# Editing an antibody Fv against a Mycolicibacterium DUF4333 protein

The site on this DUF4333 domain-containing protein, from an unclassified Mycolicibacterium, posed a mixed chemical problem. Nonpolar side chains on helix and strand lay beside loops rich in aspartate and glutamate, so a binder had to cover greasy surface while accommodating charges that are costly to take out of water.

The target sequence: MAGCTVSVGGRVGAPAEIAPDVPHVPRAGLEKSIKEDLSAKAGVELKSVTCDGLLKGTVGATQRCVATGADGVSYGITVRTKSVTGTHVKFDITVDDEPIK

The starting antibody Fv: VH: EVQLVESGGGLVQPGGSLRLSCAASGFTFSLFKMHWVRQSPGKGLEWVARINVGNGIIRYADSVKGRFTISADTSKNTAYLQMNSLRAEDTAIYYCSRNILFLPPALDYWGQGTLVTVSS VL: DIQMTQSPILLSASVGDRVTITCRASQDISNFLAWYQQRTNGSPRLLIYSASYLQSGVPSRFSGSRSGTDFTLTISSLQPEDEADYYCQQGYDYPYTFGAGTKVEIK

All structures and binding outcomes here were predicted by computation, and none was measured in an assay. Binder residues are marked heavy or light, and numbering runs sequentially along each chain, without an antibody numbering scheme. Each variant was made from the running best and compared with it, and its edits were kept only if it ranked higher.

1. Heavy R50V with heavy I57L ranked lower than the starting design. Heavy Arg50 had formed a salt bridge with target Asp97, whereas valine made no lasting contact. Leucine at heavy 57 lay against that aspartate just as isoleucine had, so the lost charge pair was the likelier cause.

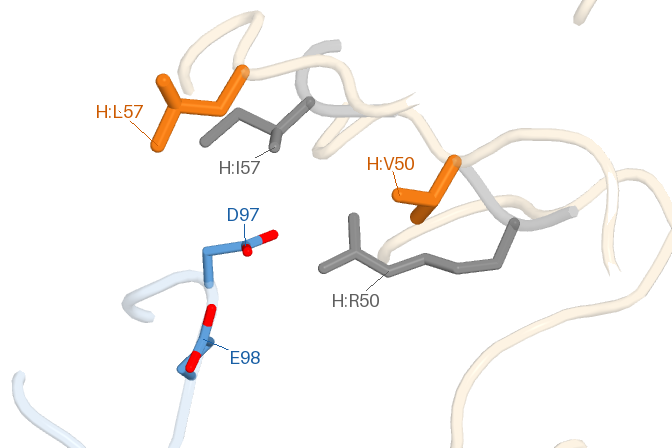
Heavy R50V and I57L near target Asp97 and Glu98, with old side chains gray, new ones orange and target residues blue. The close-ups each come from a single predicted structure, whose polar contacts are dashed; the description keeps to bonds found in a majority of the models.

2. Light F32L and light S50Y together were predicted to be deleterious. Light Phe32 had covered target Val73 and Pro99, which leucine failed to hold. Tyrosine at light 50 rested against target Asp71 and Val73 but lacked serine's hydrogen bond to the aspartate. Either loss could have mattered.

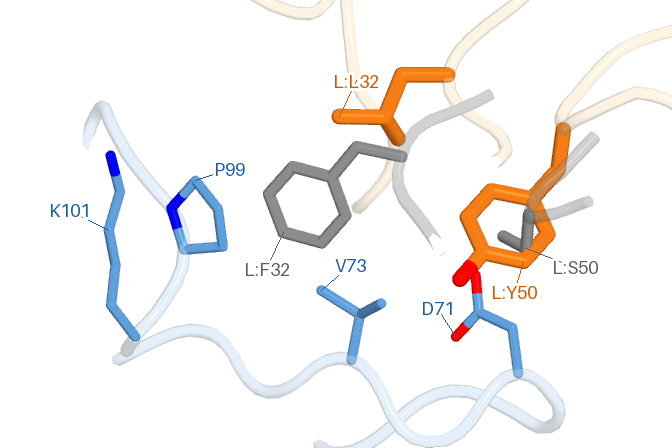
Light F32L and S50Y with target Asp71, Val73, Pro99 and Lys101.

3. The variant carrying light N31F and light Y49N ranked about level with the running best. Phenylalanine turned a marginal contact with target Asp71 and Val73 into a fuller one, while light 49 lost its faint touch on target Val44. Covering more surface brought no evident net gain.

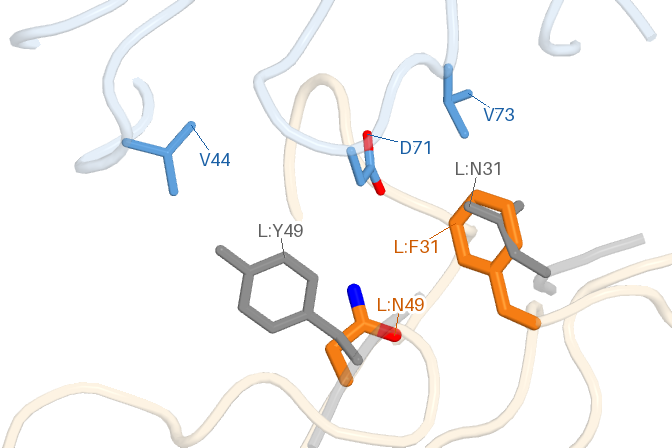
Light N31F and Y49N beside target Val44, Asp71 and Val73.

4. Heavy I100L plus light Y92S was predicted to be neutral. Neither residue at heavy 100 engaged the target steadily. Light Tyr92 had lain against target Lys101 and hydrogen-bonded to it through the binder's backbone. Serine only grazed the lysine, suggesting that this contact was dispensable here.

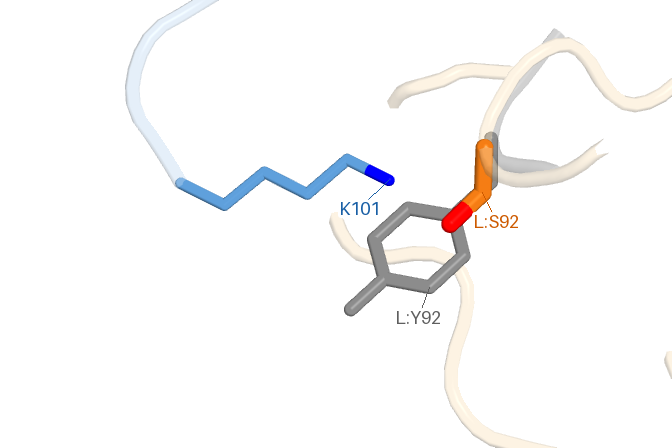
Light Y92S next to target Lys101.

5. Heavy L31F with heavy P104S came out ahead in the prediction, and both edits entered the running best. Heavy Phe31 kept leucine's contact with target Lys41 but not with Ala2. Heavy 104 exchanged contact with target Val73 for a hydrogen bond from its backbone to target Asp71, and heavy Pro105 settled against target Pro99. Replacing proline frees a backbone NH and loosens a loop, which may have helped, although neither edit was tested alone.

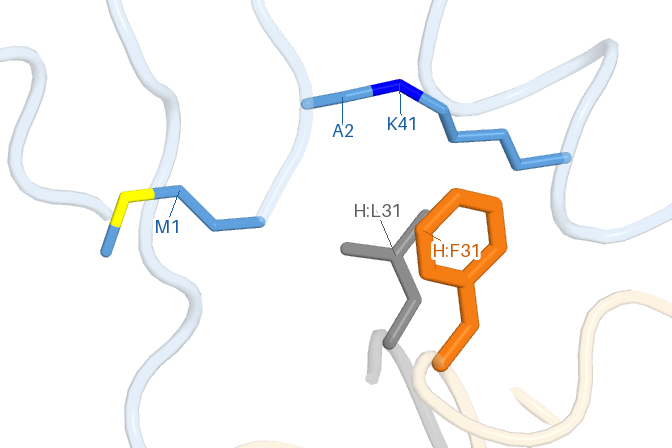
Heavy L31F with target Met1, Ala2 and Lys41.

6. Combining heavy N52P and light Y92W left the ranking essentially unchanged. Proline gave up the hydrogen bond from heavy Asn52 to target Asp97, while tryptophan preserved tyrosine's interactions with target Lys101. The backbone of heavy Ile57 now bonded to target Asp97, and heavy Arg59 paired with target Glu98, perhaps in compensation.

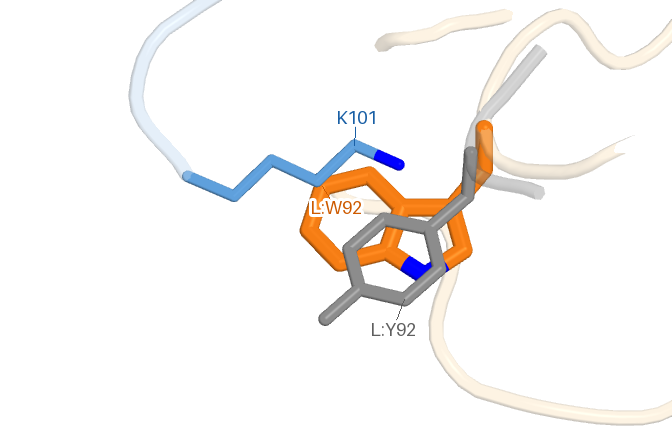
Light Y92W beside target Lys101.

7. Light Y49A with light Y92W was predicted to bind about as well as the running best. Alanine removed only a glancing contact with target Asp71. Tryptophan again lay along target Lys101 and kept the backbone hydrogen bond, so either aromatic ring appeared acceptable there.

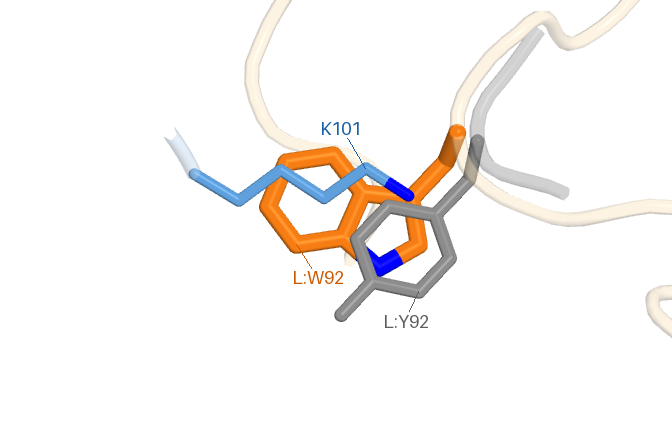
Light Y92W and target Lys101.

8. Heavy F31A and light Y53V came out even in the prediction. Alanine lost the contact with target Lys41, and valine scarcely reached target Asp71, where tyrosine had covered both it and Ala70. Either these rings contributed little, or a new salt bridge from heavy Arg59 to target Asp97 offset their removal.

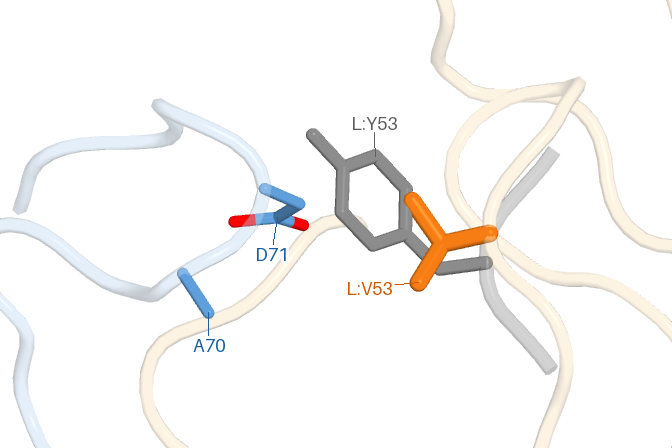
Light Y53V near target Ala70 and Asp71.

9. With heavy R50F and light S50V, the Fv was predicted to bind far more weakly. Phenylalanine touched target Asp97 but could not replace arginine's salt bridges to it and Glu98. Valine met target Asp71 and Val73 without serine's hydrogen bond. Backbone bonds from heavy Leu103 to target Tyr75 and heavy Ser104 to target Asp71 also vanished. Covering carboxylates with nonpolar groups while removing their partners plausibly explained the large drop.

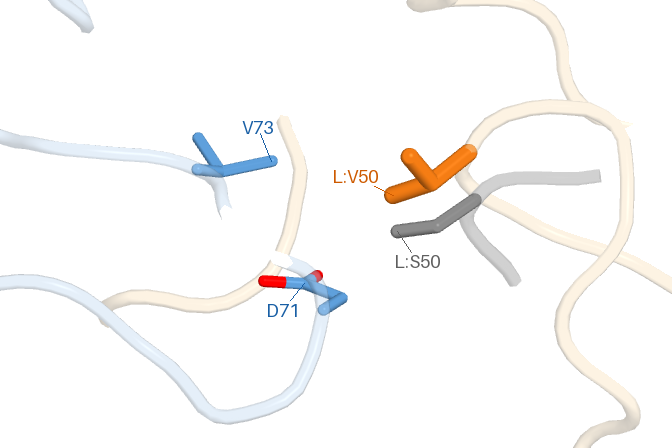
Light S50V with target Asp71 and Val73.

10. Light Y49G plus light D93P came out behind in the prediction. The old residues had only brushed target Asp71 and Lys101, respectively, and their replacements made no stable contact. However, light Tyr92 and Tyr94 lost their hydrogen bonds to target Lys101 and Glu98. Since light 49 had tolerated other replacements, distortion of the loop by proline was a reasonable suspicion.

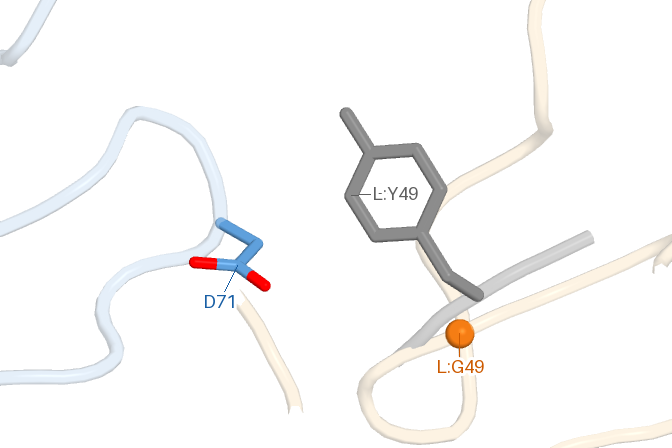
Light Y49G near target Asp71.

11. Heavy R59Q with heavy S104D was predicted to bind worse. Glutamine withdrew a positive charge from the fringe of target Asp97 and Glu98. Aspartate at heavy 104 gained a hydrogen bond to target Tyr75, but lost the backbone bond to target Asp71 and sat close to target Glu98. Repulsion between those neighboring acids probably contributed.

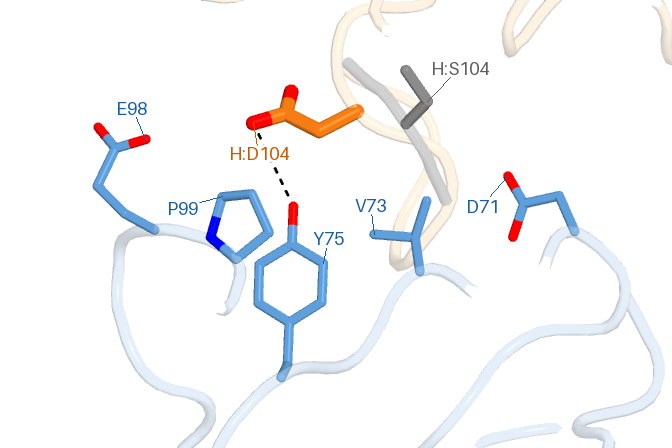
Heavy S104D among target Asp71, Val73, Tyr75, Glu98 and Pro99.

12. The pair heavy N52Y and heavy I57K was predicted to be neutral. Tyrosine replaced a hydrogen bond to target Asp97 with simple packing. Lysine leaned on the same aspartate, as isoleucine had, without forming a salt bridge. New charge pairs elsewhere, including heavy Lys33 with target Glu98, may have balanced the loss.

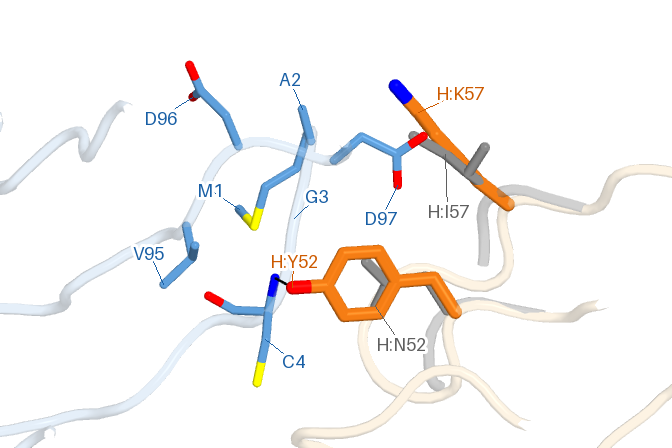
Heavy N52Y and I57K with target Met1 to Cys4 and Val95 to Asp97.

13. Heavy S104N together with light Y94I ranked lower. Asparagine lost the backbone bond to target Asp71 and merely skimmed target Tyr75. Isoleucine gave up both the hydrogen bond and the close contact that light Tyr94 had made with target Glu98. Each edit thus deprived an acid of a polar partner, and their effects could not be separated.

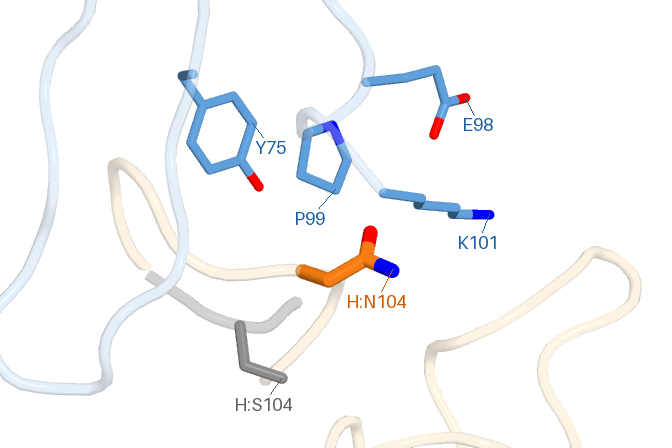
Heavy S104N near target Tyr75, Glu98, Pro99 and Lys101, with the old binder laid onto the new pose.

14. Heavy F102Y and light S50I were jointly predicted to be deleterious. Heavy Phe102 had nestled among target Leu38, Ala42, Leu46 and Val95. Tyrosine kept all but Leu46, and its hydroxyl may have suited that nonpolar patch poorly. Isoleucine at light 50 contacted target Val73 instead of bonding to target Asp71, which also lost its bond from heavy Ser104.

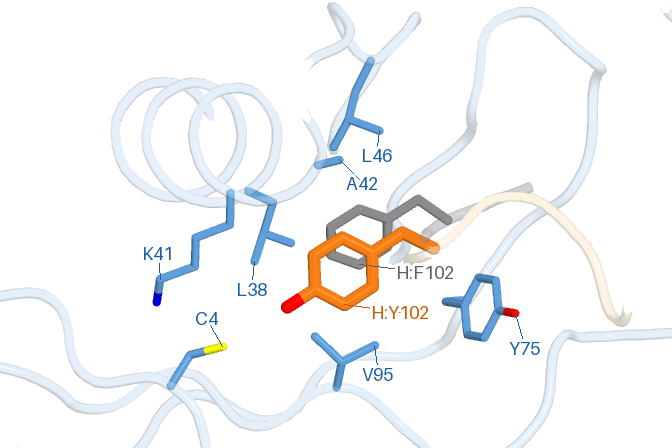
Heavy F102Y among target residues including Leu38, Ala42, Leu46, Tyr75 and Val95.

15. Heavy I57P with heavy L101V ranked alongside the running best. Proline still rested on target Asp97, and valine, like leucine, on target Ala42. Both swaps kept nonpolar side chains against the same partners, consistent with loose demands on shape.

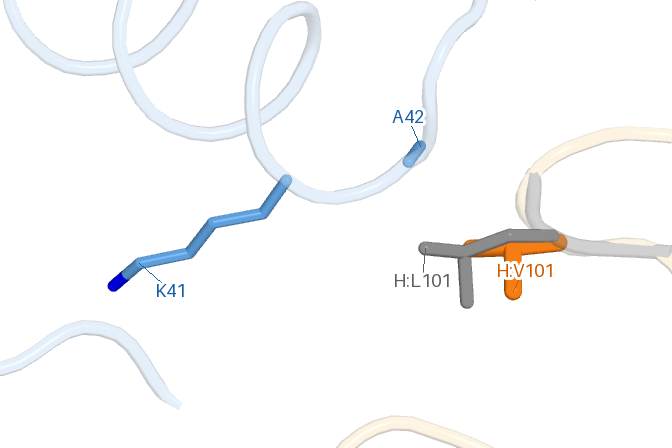
Heavy L101V beside target Lys41 and Ala42.

16. Introducing heavy F32W and light Y49Q made no appreciable difference to predicted binding. The larger ring at heavy 32 remained at the very edge of target Lys41, and glutamine dropped tyrosine's slight contact with target Asp71. Both positions appeared peripheral in this pose.

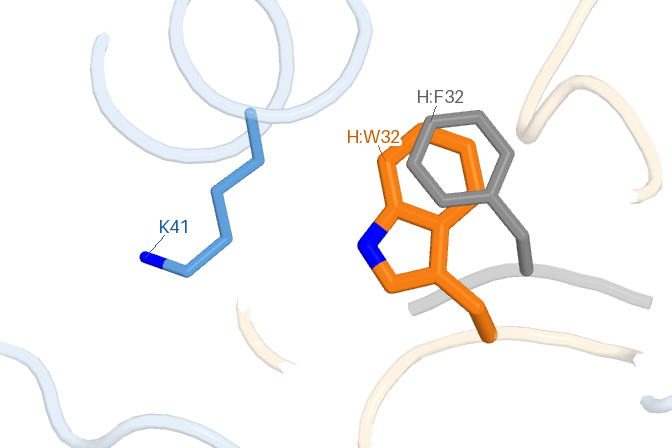
Heavy F32W near target Lys41.

17. Heavy L101S plus heavy A106G was predicted to bind more tightly and became the running best. Serine left target Ala42 for the margins of target Tyr75 and Asp96, while heavy 106 had no persistent contact before or after. Heavy Ile100 took over at target Ala42, and target Asp97 gained a hydrogen bond from heavy Asn55 and a salt bridge from heavy Arg59. Heavy Leu103 and Ser104 lost their hold on target Asp71. The smaller residues may have let the loop resettle, since their own contacts did not explain the gain.

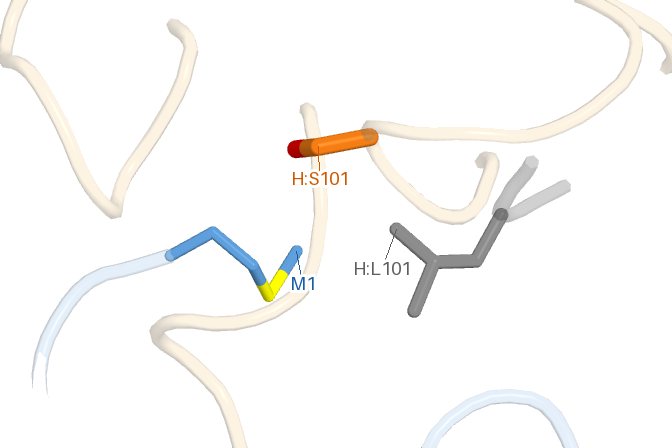
Heavy L101S and target Met1, with the old binder laid onto the new pose.

18. Heavy K33R with light G91Y came out behind in the prediction. Arginine kept lysine's hydrogen bond to the backbone of target Asp97 and added a salt bridge to that residue. Light 91 made no steady contact as either residue. Meanwhile, heavy Asn55 and Leu103 lost hydrogen bonds to target Asp97 and Tyr75, and heavy Ile100 left target Ala42. Added bulk may have disturbed the loops enough to outweigh the new charge pairing.

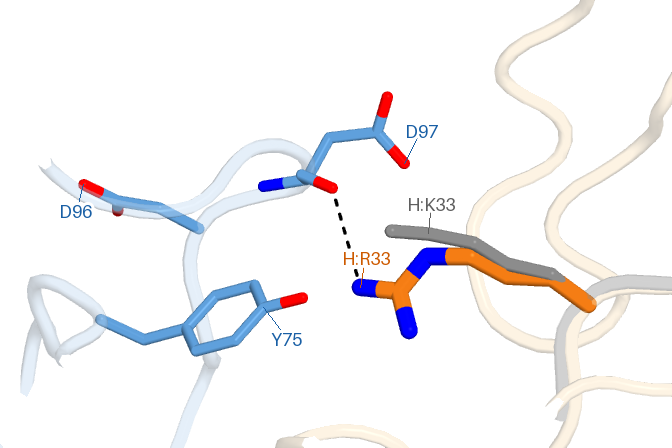
Heavy K33R with target Tyr75, Asp96 and Asp97.

The overall best was variant 17, which ranked far higher than the start and carried heavy L31F, L101S, P104S and A106G with an unchanged light chain.

Its sequence: VH: EVQLVESGGGLVQPGGSLRLSCAASGFTFSFFKMHWVRQSPGKGLEWVARINVGNGIIRYADSVKGRFTISADTSKNTAYLQMNSLRAEDTAIYYCSRNISFLSPGLDYWGQGTLVTVSS VL: DIQMTQSPILLSASVGDRVTITCRASQDISNFLAWYQQRTNGSPRLLIYSASYLQSGVPSRFSGSRSGTDFTLTISSLQPEDEADYYCQQGYDYPYTFGAGTKVEIK

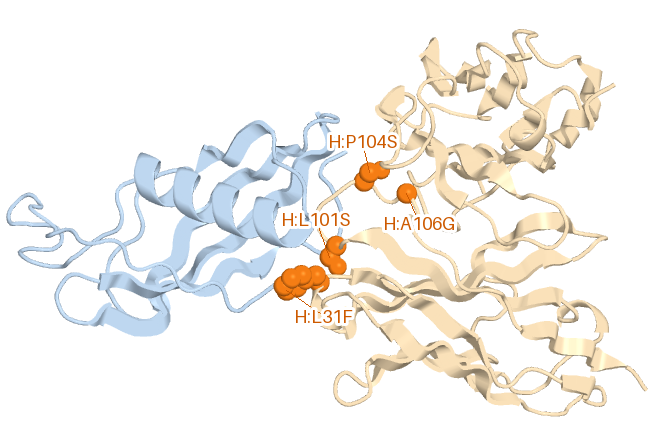
The whole final complex, with the target pale blue, the binder pale orange and side chains that differ from the start as orange spheres.

The predictions favored polar partners for the target's acids. In the final model, heavy Arg50 paired with target Asp97 and Glu98, supported by heavy Lys33, Asn52, Asn55 and Arg59 and light Tyr94, while the small hydroxyl side chain of light Ser50 bonded to target Asp71. Every variant replacing heavy Arg50 or light Ser50 fell behind, and replacing both gave the largest drop, although no edit was tested alone.

On the nonpolar surface, the predictions favored keeping heavy Phe102 against target Leu38, Ala42 and Val95, and light Phe32 against target Val73 and Pro99. Around heavy Phe102 they preferred small residues, with serine at heavy 101 and 104 and glycine at heavy 106, in a loop where heavy Ile100 and Leu103 met target Ala42. Heavy 52 and 57 and light 92 tolerated varied side chains. The changes to avoid, by these predictions, were nonpolar replacements for heavy Arg50, light Ser50 or light Tyr94, aspartate or asparagine at heavy 104, and possibly proline at light 93 or added bulk at heavy 33 and light 91.